Mutating a nanobody against the regulatory protein zeste

A proline stands in a loop just beyond the end of a helix in the regulatory protein zeste from Macrosiphum euphorbiae, the target of this exercise. Its ring and a neighboring isoleucine offer a small nonpolar patch, while the nearby helices carry several acidic side chains. The binder is a nanobody of 117 residues. Every structure and every effect on binding here is computed by a model, and none is measured.

Target sequence, possibly a single domain: MSCEKRKKSQSVTNDQKTAMVDFLNNHSDLLKGKHSATFTKHIAAKQWQELTDLLNSIPGPIKYWKAWRRVRTNKLKFILKRIFMIDEIGNDDI

Starting nanobody: DVQLVESGGGVVQPGGSLRLSCVASGYTSSIASMGWYRQAPGKEREKVAHIYYLDYTLYADSAKGRFTISRDESKNTVYLQMNSLRPEDTAAYYCRAYDRYGNGDYWGQGTLVTVSS

Here is the predicted structure of the unmutated complex.
Amino acid sequence: MSCEKRKKSQSVTNDQKTAMVDFLNNHSDLLKGKHSATFTKHIAAKQWQELTDLLNSIPGPIKYWKAWRRVRTNKLKFILKRIFMIDEIGNDDI
Amino acid sequence: DVQLVESGGGVVQPGGSLRLSCVASGYTSSIASMGWYRQAPGKEREKVAHIYYLDYTLYADSAKGRFTISRDESKNTVYLQMNSLRPEDTAAYYCRAYDRYGNGDYWGQGTLVTVSS
Repeated sequence: MSCEKRKKSQSVTNDQKTAMVDFLNNHSDLLKGKHSATFTKHIAAKQWQELTDLLNSIPGPIKYWKAWRRVRTNKLKFILKRIFMIDEIGNDDI
Repeated sequence: DVQLVESGGGVVQPGGSLRLSCVASGYTSSIASMGWYRQAPGKEREKVAHIYYLDYTLYADSAKGRFTISRDESKNTVYLQMNSLRPEDTAAYYCRAYDRYGNGDYWGQGTLVTVSS
């Protein structure tokens, strides 16, 4: 029993969830995921990388940006919709 | 390895202020974030404030509005400005740093803060 070293799946921590919500509150275009003349694919990618660096600096799992985007969509969907009173969370390809 | 050295603790009257400092040395490029924890006698260690990438900060409810965390990256130093101190803030204050590679964390030796009349 004590000899097995198995890396357990880490859960996203409450601090990481709080940070994601706070970041998206200040970057609402990233939350909606729709590109425009003023919110381009390049800007979205940069903001996702900044958010990823932030979340990976908080104790908890370390993930690539697409995995963090999936956390937004899969684990925080109801919270974000409720807090920001929006109809949908973006699923854009980047 | 990373070493953390705290300073700035002491004895202060209620309503007073203190500024704690934590200097990081060694392999500091591995540090993802830094913060302050405290432990009062008979209590478990608790987070007070932490500063992350892009200066994102989180505070314990007990610290919000009275304490401010900040950093000087050029000096590898994190500060905790503690204002409006109360007797219940009496504790050993510890600096903590998290490793960006998930290898664990680092703690300082602590600095004692005593708030008493």

Numbering runs sequentially along each chain and follows no antibody scheme. Each mutant is made from, and compared with, the best design so far, called the incumbent. Mutations are always in the binder, and the incumbent stays unless a replacement is stated.

1. What does Y98W do in CDR3, where the tyrosine rests against target P59? The mutation is predicted to be neutral, and the starting design remains the incumbent. Tryptophan keeps the contact, and binder Y52 now reaches target P59 too. Either flat ring can probably cover the proline, with no evident advantage in the larger one.

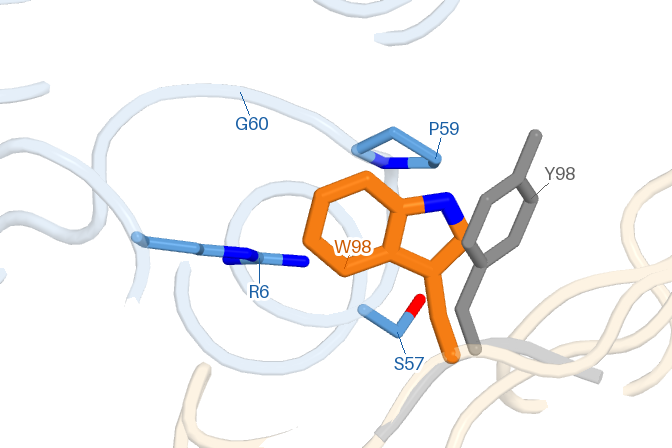
Y98W is shown with target S57, P59 and G60, the old side chain in gray, the new one in orange and target residues in blue. Each close-up shows one of several predicted models, with close polar atoms joined by dashes; only those that persist from model to model count as bonds in the text.

2. How does Y56R fare in CDR2, where the tyrosine lies against target A19, D22 and L54 and hydrogen-bonds to D22? The predicted effect is strongly negative. The model cannot place this mutant reliably. Arginine could in principle pair with the aspartate, but its flexible chain may be a poor substitute for a ring over alanine and leucine.

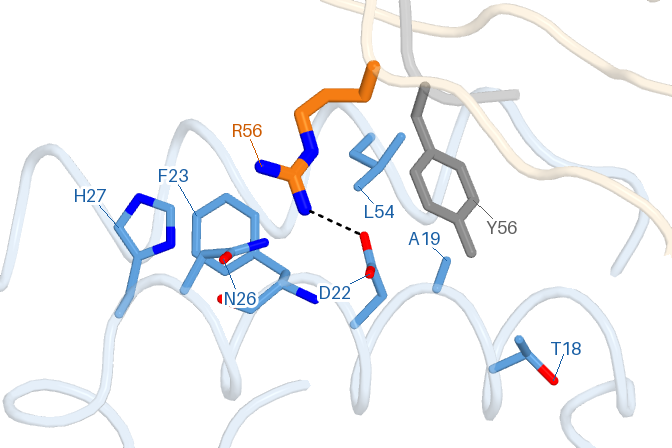
Y56R is shown with target residues including A19, D22, F23 and L54.

3. What happens when Y56V puts a small hydrophobic residue in place of that ring on target A19, D22 and L54? The result is a large predicted loss, with no dependable binding arrangement. Valine is nonpolar, but it has no hydroxyl for target D22 and is probably too short to span the patch.

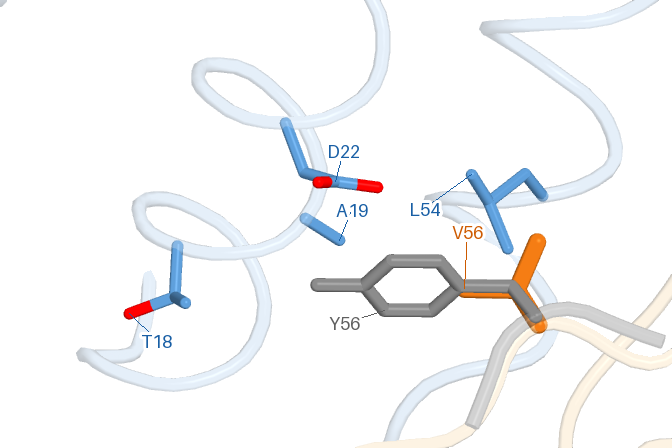
Y56V is shown with target T18, A19, D22 and L54.

4. And Y56N, which offers an amide where the tyrosine hydrogen-bonds to target D22? This mutant is much less likely to bind, by the model, and its position on the target is uncertain. Asparagine can donate a hydrogen bond but lacks reach and nonpolar surface. The mutants at binder position 56 together suggest that tyrosine suits it by combining both with a polar tip.

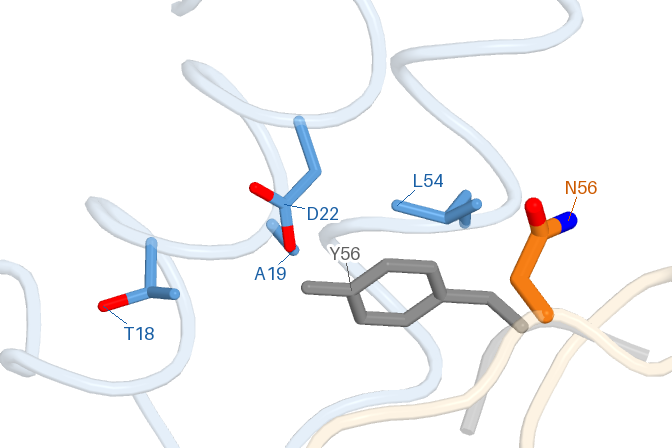
Y56N is shown with target T18, A19, D22 and L54.

5. What comes of pairing L54I with Y98L, when the binder's leucine touches target E50 and its tyrosine touches target P59? The pair is heavily disfavored by the calculation, which settles on no trustworthy complex. Losing the ring over the proline is a plausible cause, but the branching of isoleucine could also disturb CDR2, and the two cannot be separated.

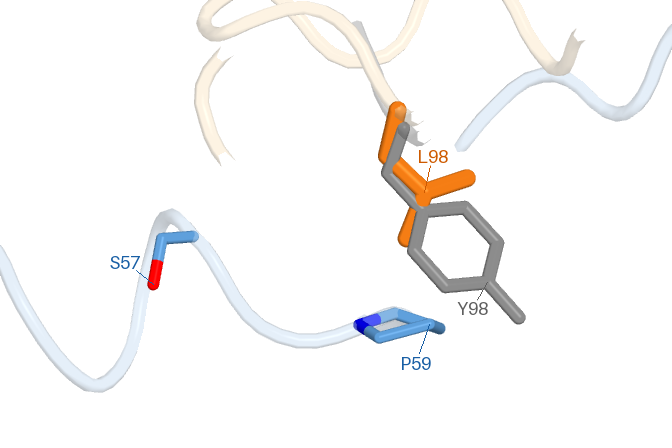
Y98L, one mutation of the pair, is shown with target S57 and P59.

6. How does the design respond to G102P, at a CDR3 glycine that only grazes target I62? The predicted effect is positive, and this mutant becomes the incumbent. The new proline makes no consistent target contact, but binder R96 now meets target P59 and binder R100 meets target N56. Proline restricts the backbone, so it may hold CDR3 in a shape that presents its neighbors well.

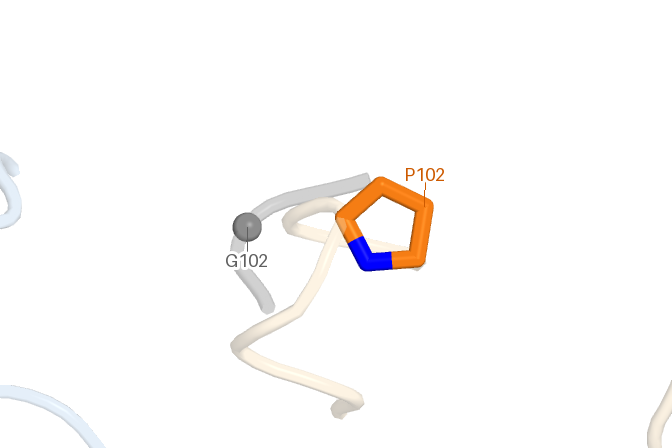
G102P is shown with the old binder laid onto the new pose and no target residue near enough to draw.

7. What follows from Y52T with Y56E, replacing one ring on target I58 and another on target A19, D22 and L54? The combination is predicted to be highly deleterious, and no reliable pose emerges. Glutamate would bring a negative charge close to target D22, while threonine offers the isoleucine less surface. Since other replacements of binder Y56 give large predicted losses alone, this says little about Y52.

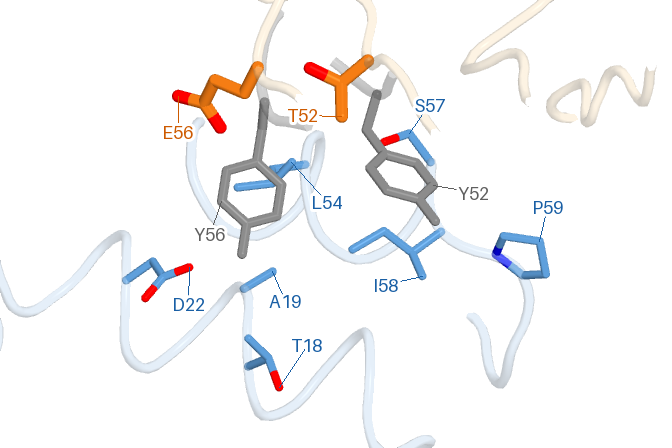
Y52T and Y56E are laid onto the earlier design's pose, with target residues including A19, D22, L54 and I58.

8. What about R96I with Y98M, where the arginine touches target P59 and the tyrosine now lies along target S57, I58 and P59? A large predicted loss follows, and the model is unsure where the nanobody sits. Both new residues are hydrophobic, so nonpolar character alone seems insufficient around the proline. Shape may matter more, though neither mutation can be blamed individually.

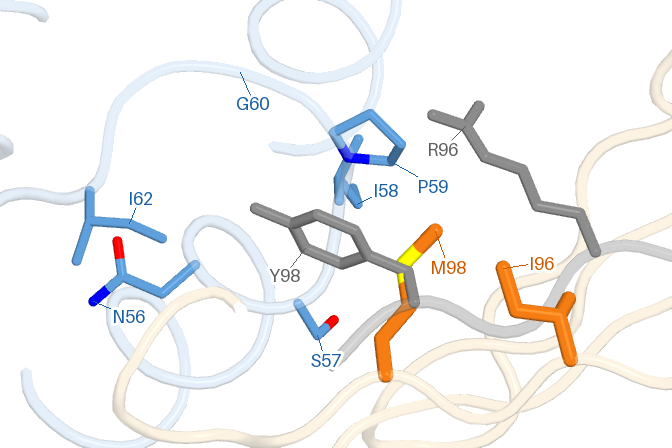
R96I and Y98M are shown with target residues including S57, I58, P59 and G60.

9. What is the effect of L58F with R100N, given that the leucine contacts target D15 and the arginine contacts target N56? The calculation strongly disfavors the mutant and yields no convincing placement. Phenylalanine might crowd the helix at target D15, or asparagine might suit CDR3 poorly. No contacts are available to decide between these guesses.

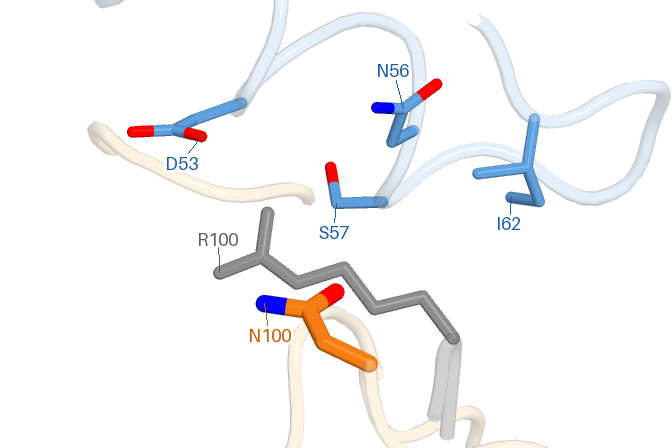
R100N is laid onto the earlier design's pose, with target D53, N56, S57 and I62.

10. How does a second CDR3 proline, Y98P, perform in place of the ring along target S57, I58 and P59? The mutant is far less likely to bind, by the model, and has no well-defined pose. Unlike the glycine at binder position 102, this tyrosine makes broad contact. Proline probably removes that surface and may also distort the backbone.

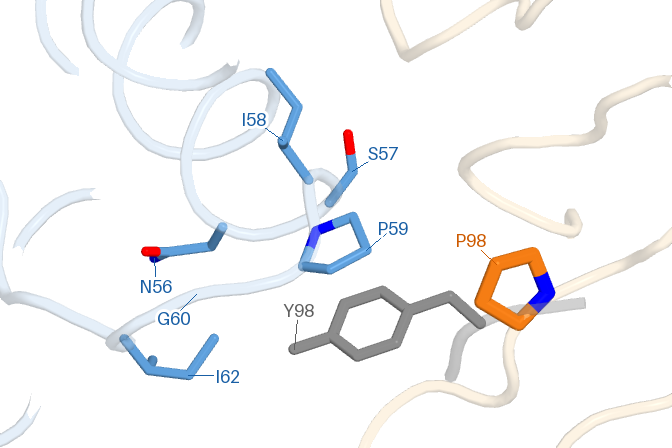
Y98P is shown with target residues including S57, I58, P59 and G60.

11. What do R100K and N103S do together, when the arginine leans on target N56 and the asparagine just brushes target G60? Their predicted effect is negative. Lysine hydrogen-bonds to the backbone of target N56, I58, G60 and P61 and touches N56 and I62, while serine has no lasting contact. The added bonds do not explain the outcome, a reminder that more contacts need not make a better design.

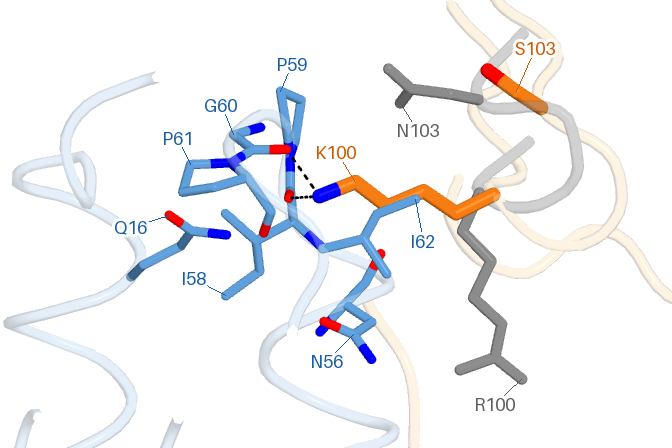
R100K and N103S are shown with target residues including N56, I58, G60, P61 and I62.

12. What does N103Q change by lengthening the amide that skims target G60? It brings a predicted gain and joins G102P in the new incumbent. Glutamine hydrogen-bonds to the backbone of target G60 and rests against I62, and binder Y101 gains a hydrogen bond to target N56. The extra methylene probably lets the amide reach a backbone left accessible by glycine's lack of a side chain.

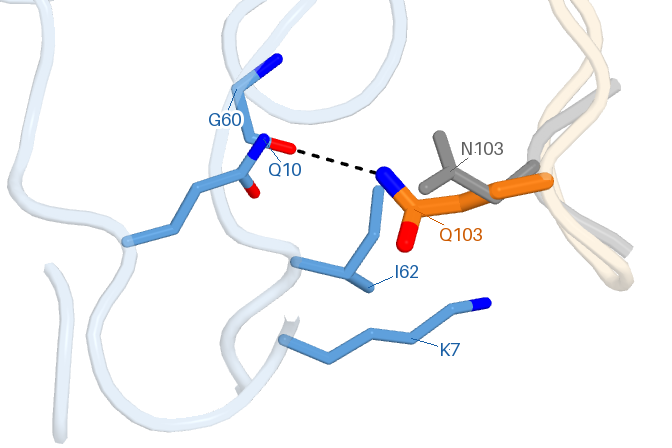
N103Q is shown with target K7, Q10, G60 and I62.

13. How do A32G and D105E fare, with the CDR1 alanine against target S57 and the CDR3 aspartate making no regular contact? The pair is predicted to be strongly deleterious. Glycine hardly reaches target S57, and glutamate remains off the interface. Binder R96 loses target P59, and binder Y101 loses its hydrogen bond to target N56. Both loops may have loosened, but this mutant cannot apportion the effect.

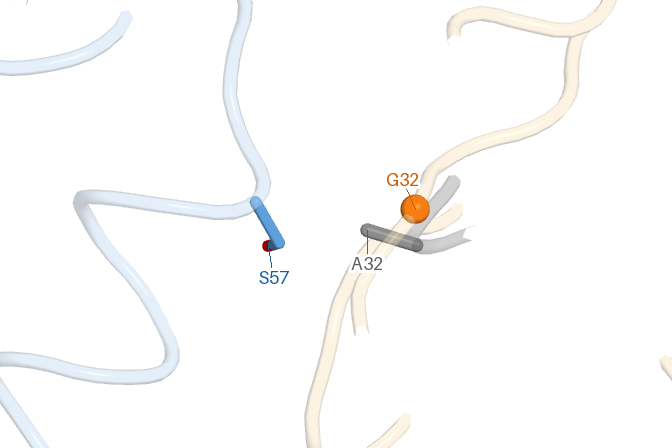
A32G, one mutation of the pair, is shown with target S57.

14. What happens with Y53T, whose tyrosine lies on target D53 and L54 while its backbone hydrogen-bonds to target S57? The calculation finds little difference, so the incumbent stays. Threonine retains the backbone bond, touches target S57 and hydrogen-bonds to the backbone of target L54. Binder L54 also regains target E50, and binder R100 meets target S57. These contacts may offset the missing ring.

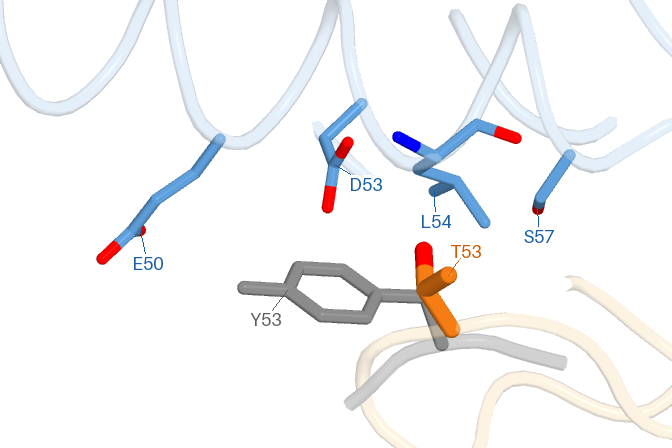
Y53T is shown with target E50, D53, L54 and S57.

15. What does D105E do alone, at an aspartate with no persistent target contact? It gives a predicted loss, smaller than when paired with A32G, which suggests that the glycine adds a cost. Glutamate makes no steady contact either, yet binder R96 again loses target P59 and binder Y101 its bond to target N56. The shorter aspartate may support CDR3 from within the nanobody.

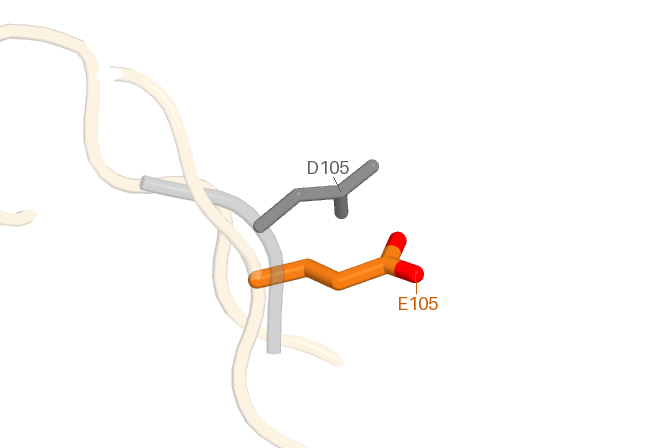
D105E is shown with no target residue close enough to draw.

16. How does S33G affect CDR1, where the serine hydrogen-bonds to the backbone of target S57? The mutation is disfavored by the calculation. Glycine scarcely touches that residue. Binder Y52 gains target P59, but binder R96 loses it, and the hydrogen bonds from binder R100 to the target D53 backbone and from binder Y101 to target N56 disappear. The serine hydroxyl probably helps position the nanobody at the helix end.

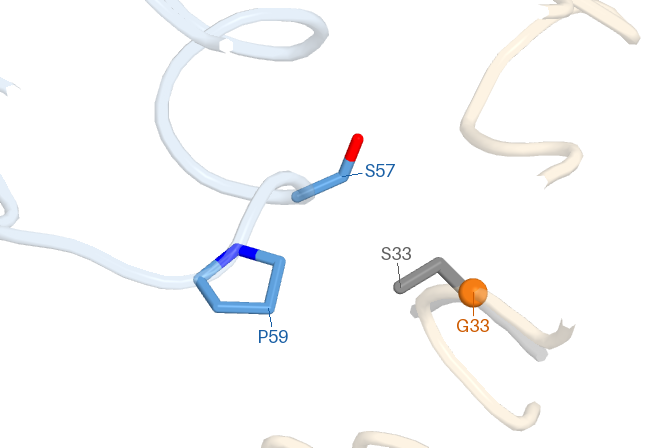
S33G is shown with target S57 and P59.

17. What results from Y98E, now that the tyrosine covers target S57, I58 and P59 and hydrogen-bonds to the G60 backbone? The predicted effect is sharply negative. Glutamate finds no stable partner, binder A32 and S33 lose their hold on target S57, and binder R96 leaves target P59. Binder Y52, Y56 and R100 pick up target P59, I58 and S57 respectively, without making up the difference. A carboxylate appears ill suited to this largely nonpolar patch.

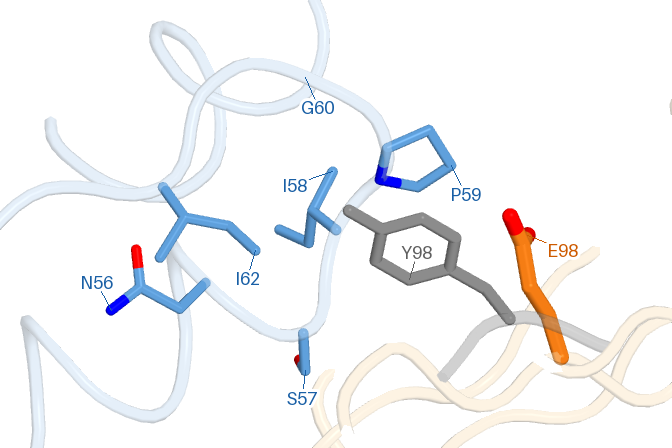
Y98E is shown with target residues including S57, I58, P59 and G60.

18. And Y98S, which keeps a hydroxyl but drops the ring lying over target S57 to P59? This is a large predicted loss as well. Serine makes no sustained contact. Binder Y52 gains target P59, but binder R96 loses it, and binder S33 and R100 lose their bonds to the target backbone. Since only tryptophan matches tyrosine among the residues tried here, a broad aromatic face is the likely requirement.

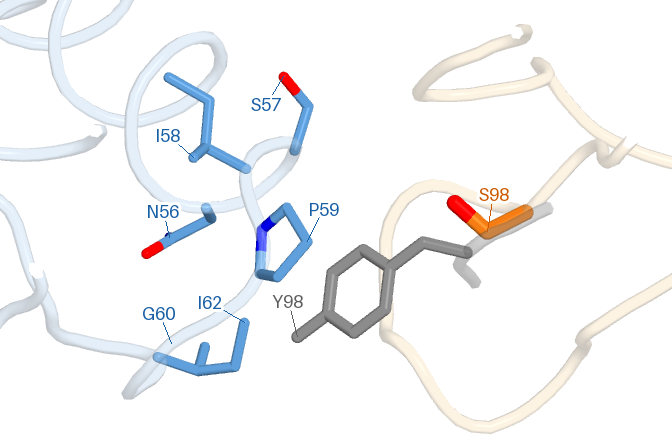
Y98S is shown with target residues including S57, I58, P59 and G60.

19. What do L58I and R100A do, when the leucine touches target D15 and the arginine contacts target D53 and N56, hydrogen-bonding to the D53 backbone? The mutant is more likely to bind, by the model, and becomes the incumbent. Isoleucine keeps target D15 and alanine keeps target N56. Binder Y101 now hydrogen-bonds to target D53 and lies against N56, while binder S33 gains contact with target S57 as binder A32 loses it. Trimming the arginine may make room for Y101, although neither mutation is tested alone.

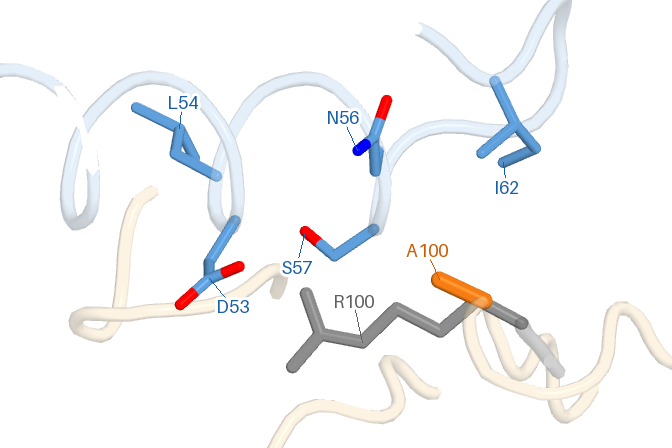
R100A, one mutation of the pair, is shown with target D53, L54, N56, S57 and I62.

This last incumbent, carrying L58I, R100A, G102P and N103Q, is the best design overall. The calculation favors it by a wide margin over the start, with moderate confidence in the predicted interface.

Final nanobody: DVQLVESGGGVVQPGGSLRLSCVASGYTSSIASMGWYRQAPGKEREKVAHIYYLDYTIYADSAKGRFTISRDESKNTVYLQMNSLRPEDTAAYYCRAYDAYPQGDYWGQGTLVTVSS

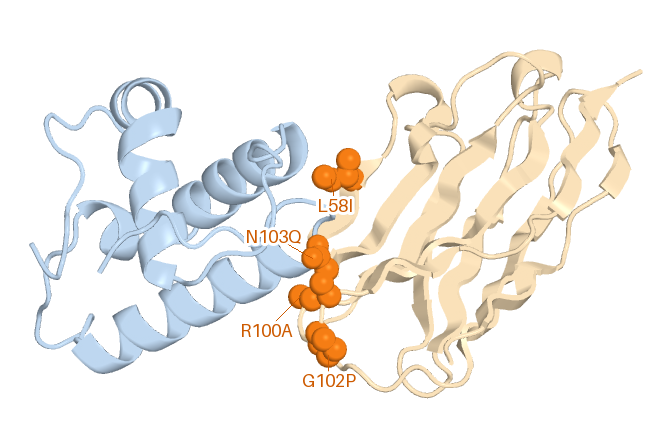
The whole final complex is shown with the target in pale blue, the binder in pale orange and the side chains that differ from the start as orange spheres.

What does this target want from a binder? The predictions favor two aromatic anchors: tyrosine at binder position 56, spanning target A19 and L54 and bonding to D22, and a broad ring at binder position 98 over target P59, where tyrosine and tryptophan do equally well on the starting design. They also favor polar groups that reach the target backbone, namely binder S33 at target S57 and binder Q103 at target G60. Binder position 53 accepts tyrosine or threonine, both keeping the backbone bond to target S57.

Around these, the model prefers proline at binder position 102, aspartate at 105 and, as a pair, isoleucine at 58 with alanine at 100. The final complex also has binder Y101 bonded to target D53 and N56, binder Y52 on target I58, binder R96 on target P59 and a salt bridge from binder K47 to target D15, though none of these binder residues is mutated alone. The predictions argue against nonaromatic replacements at either anchor, against glycine at binder position 33 and probably 32, and against assuming that a CDR3 residue is free to change because it does not touch the target.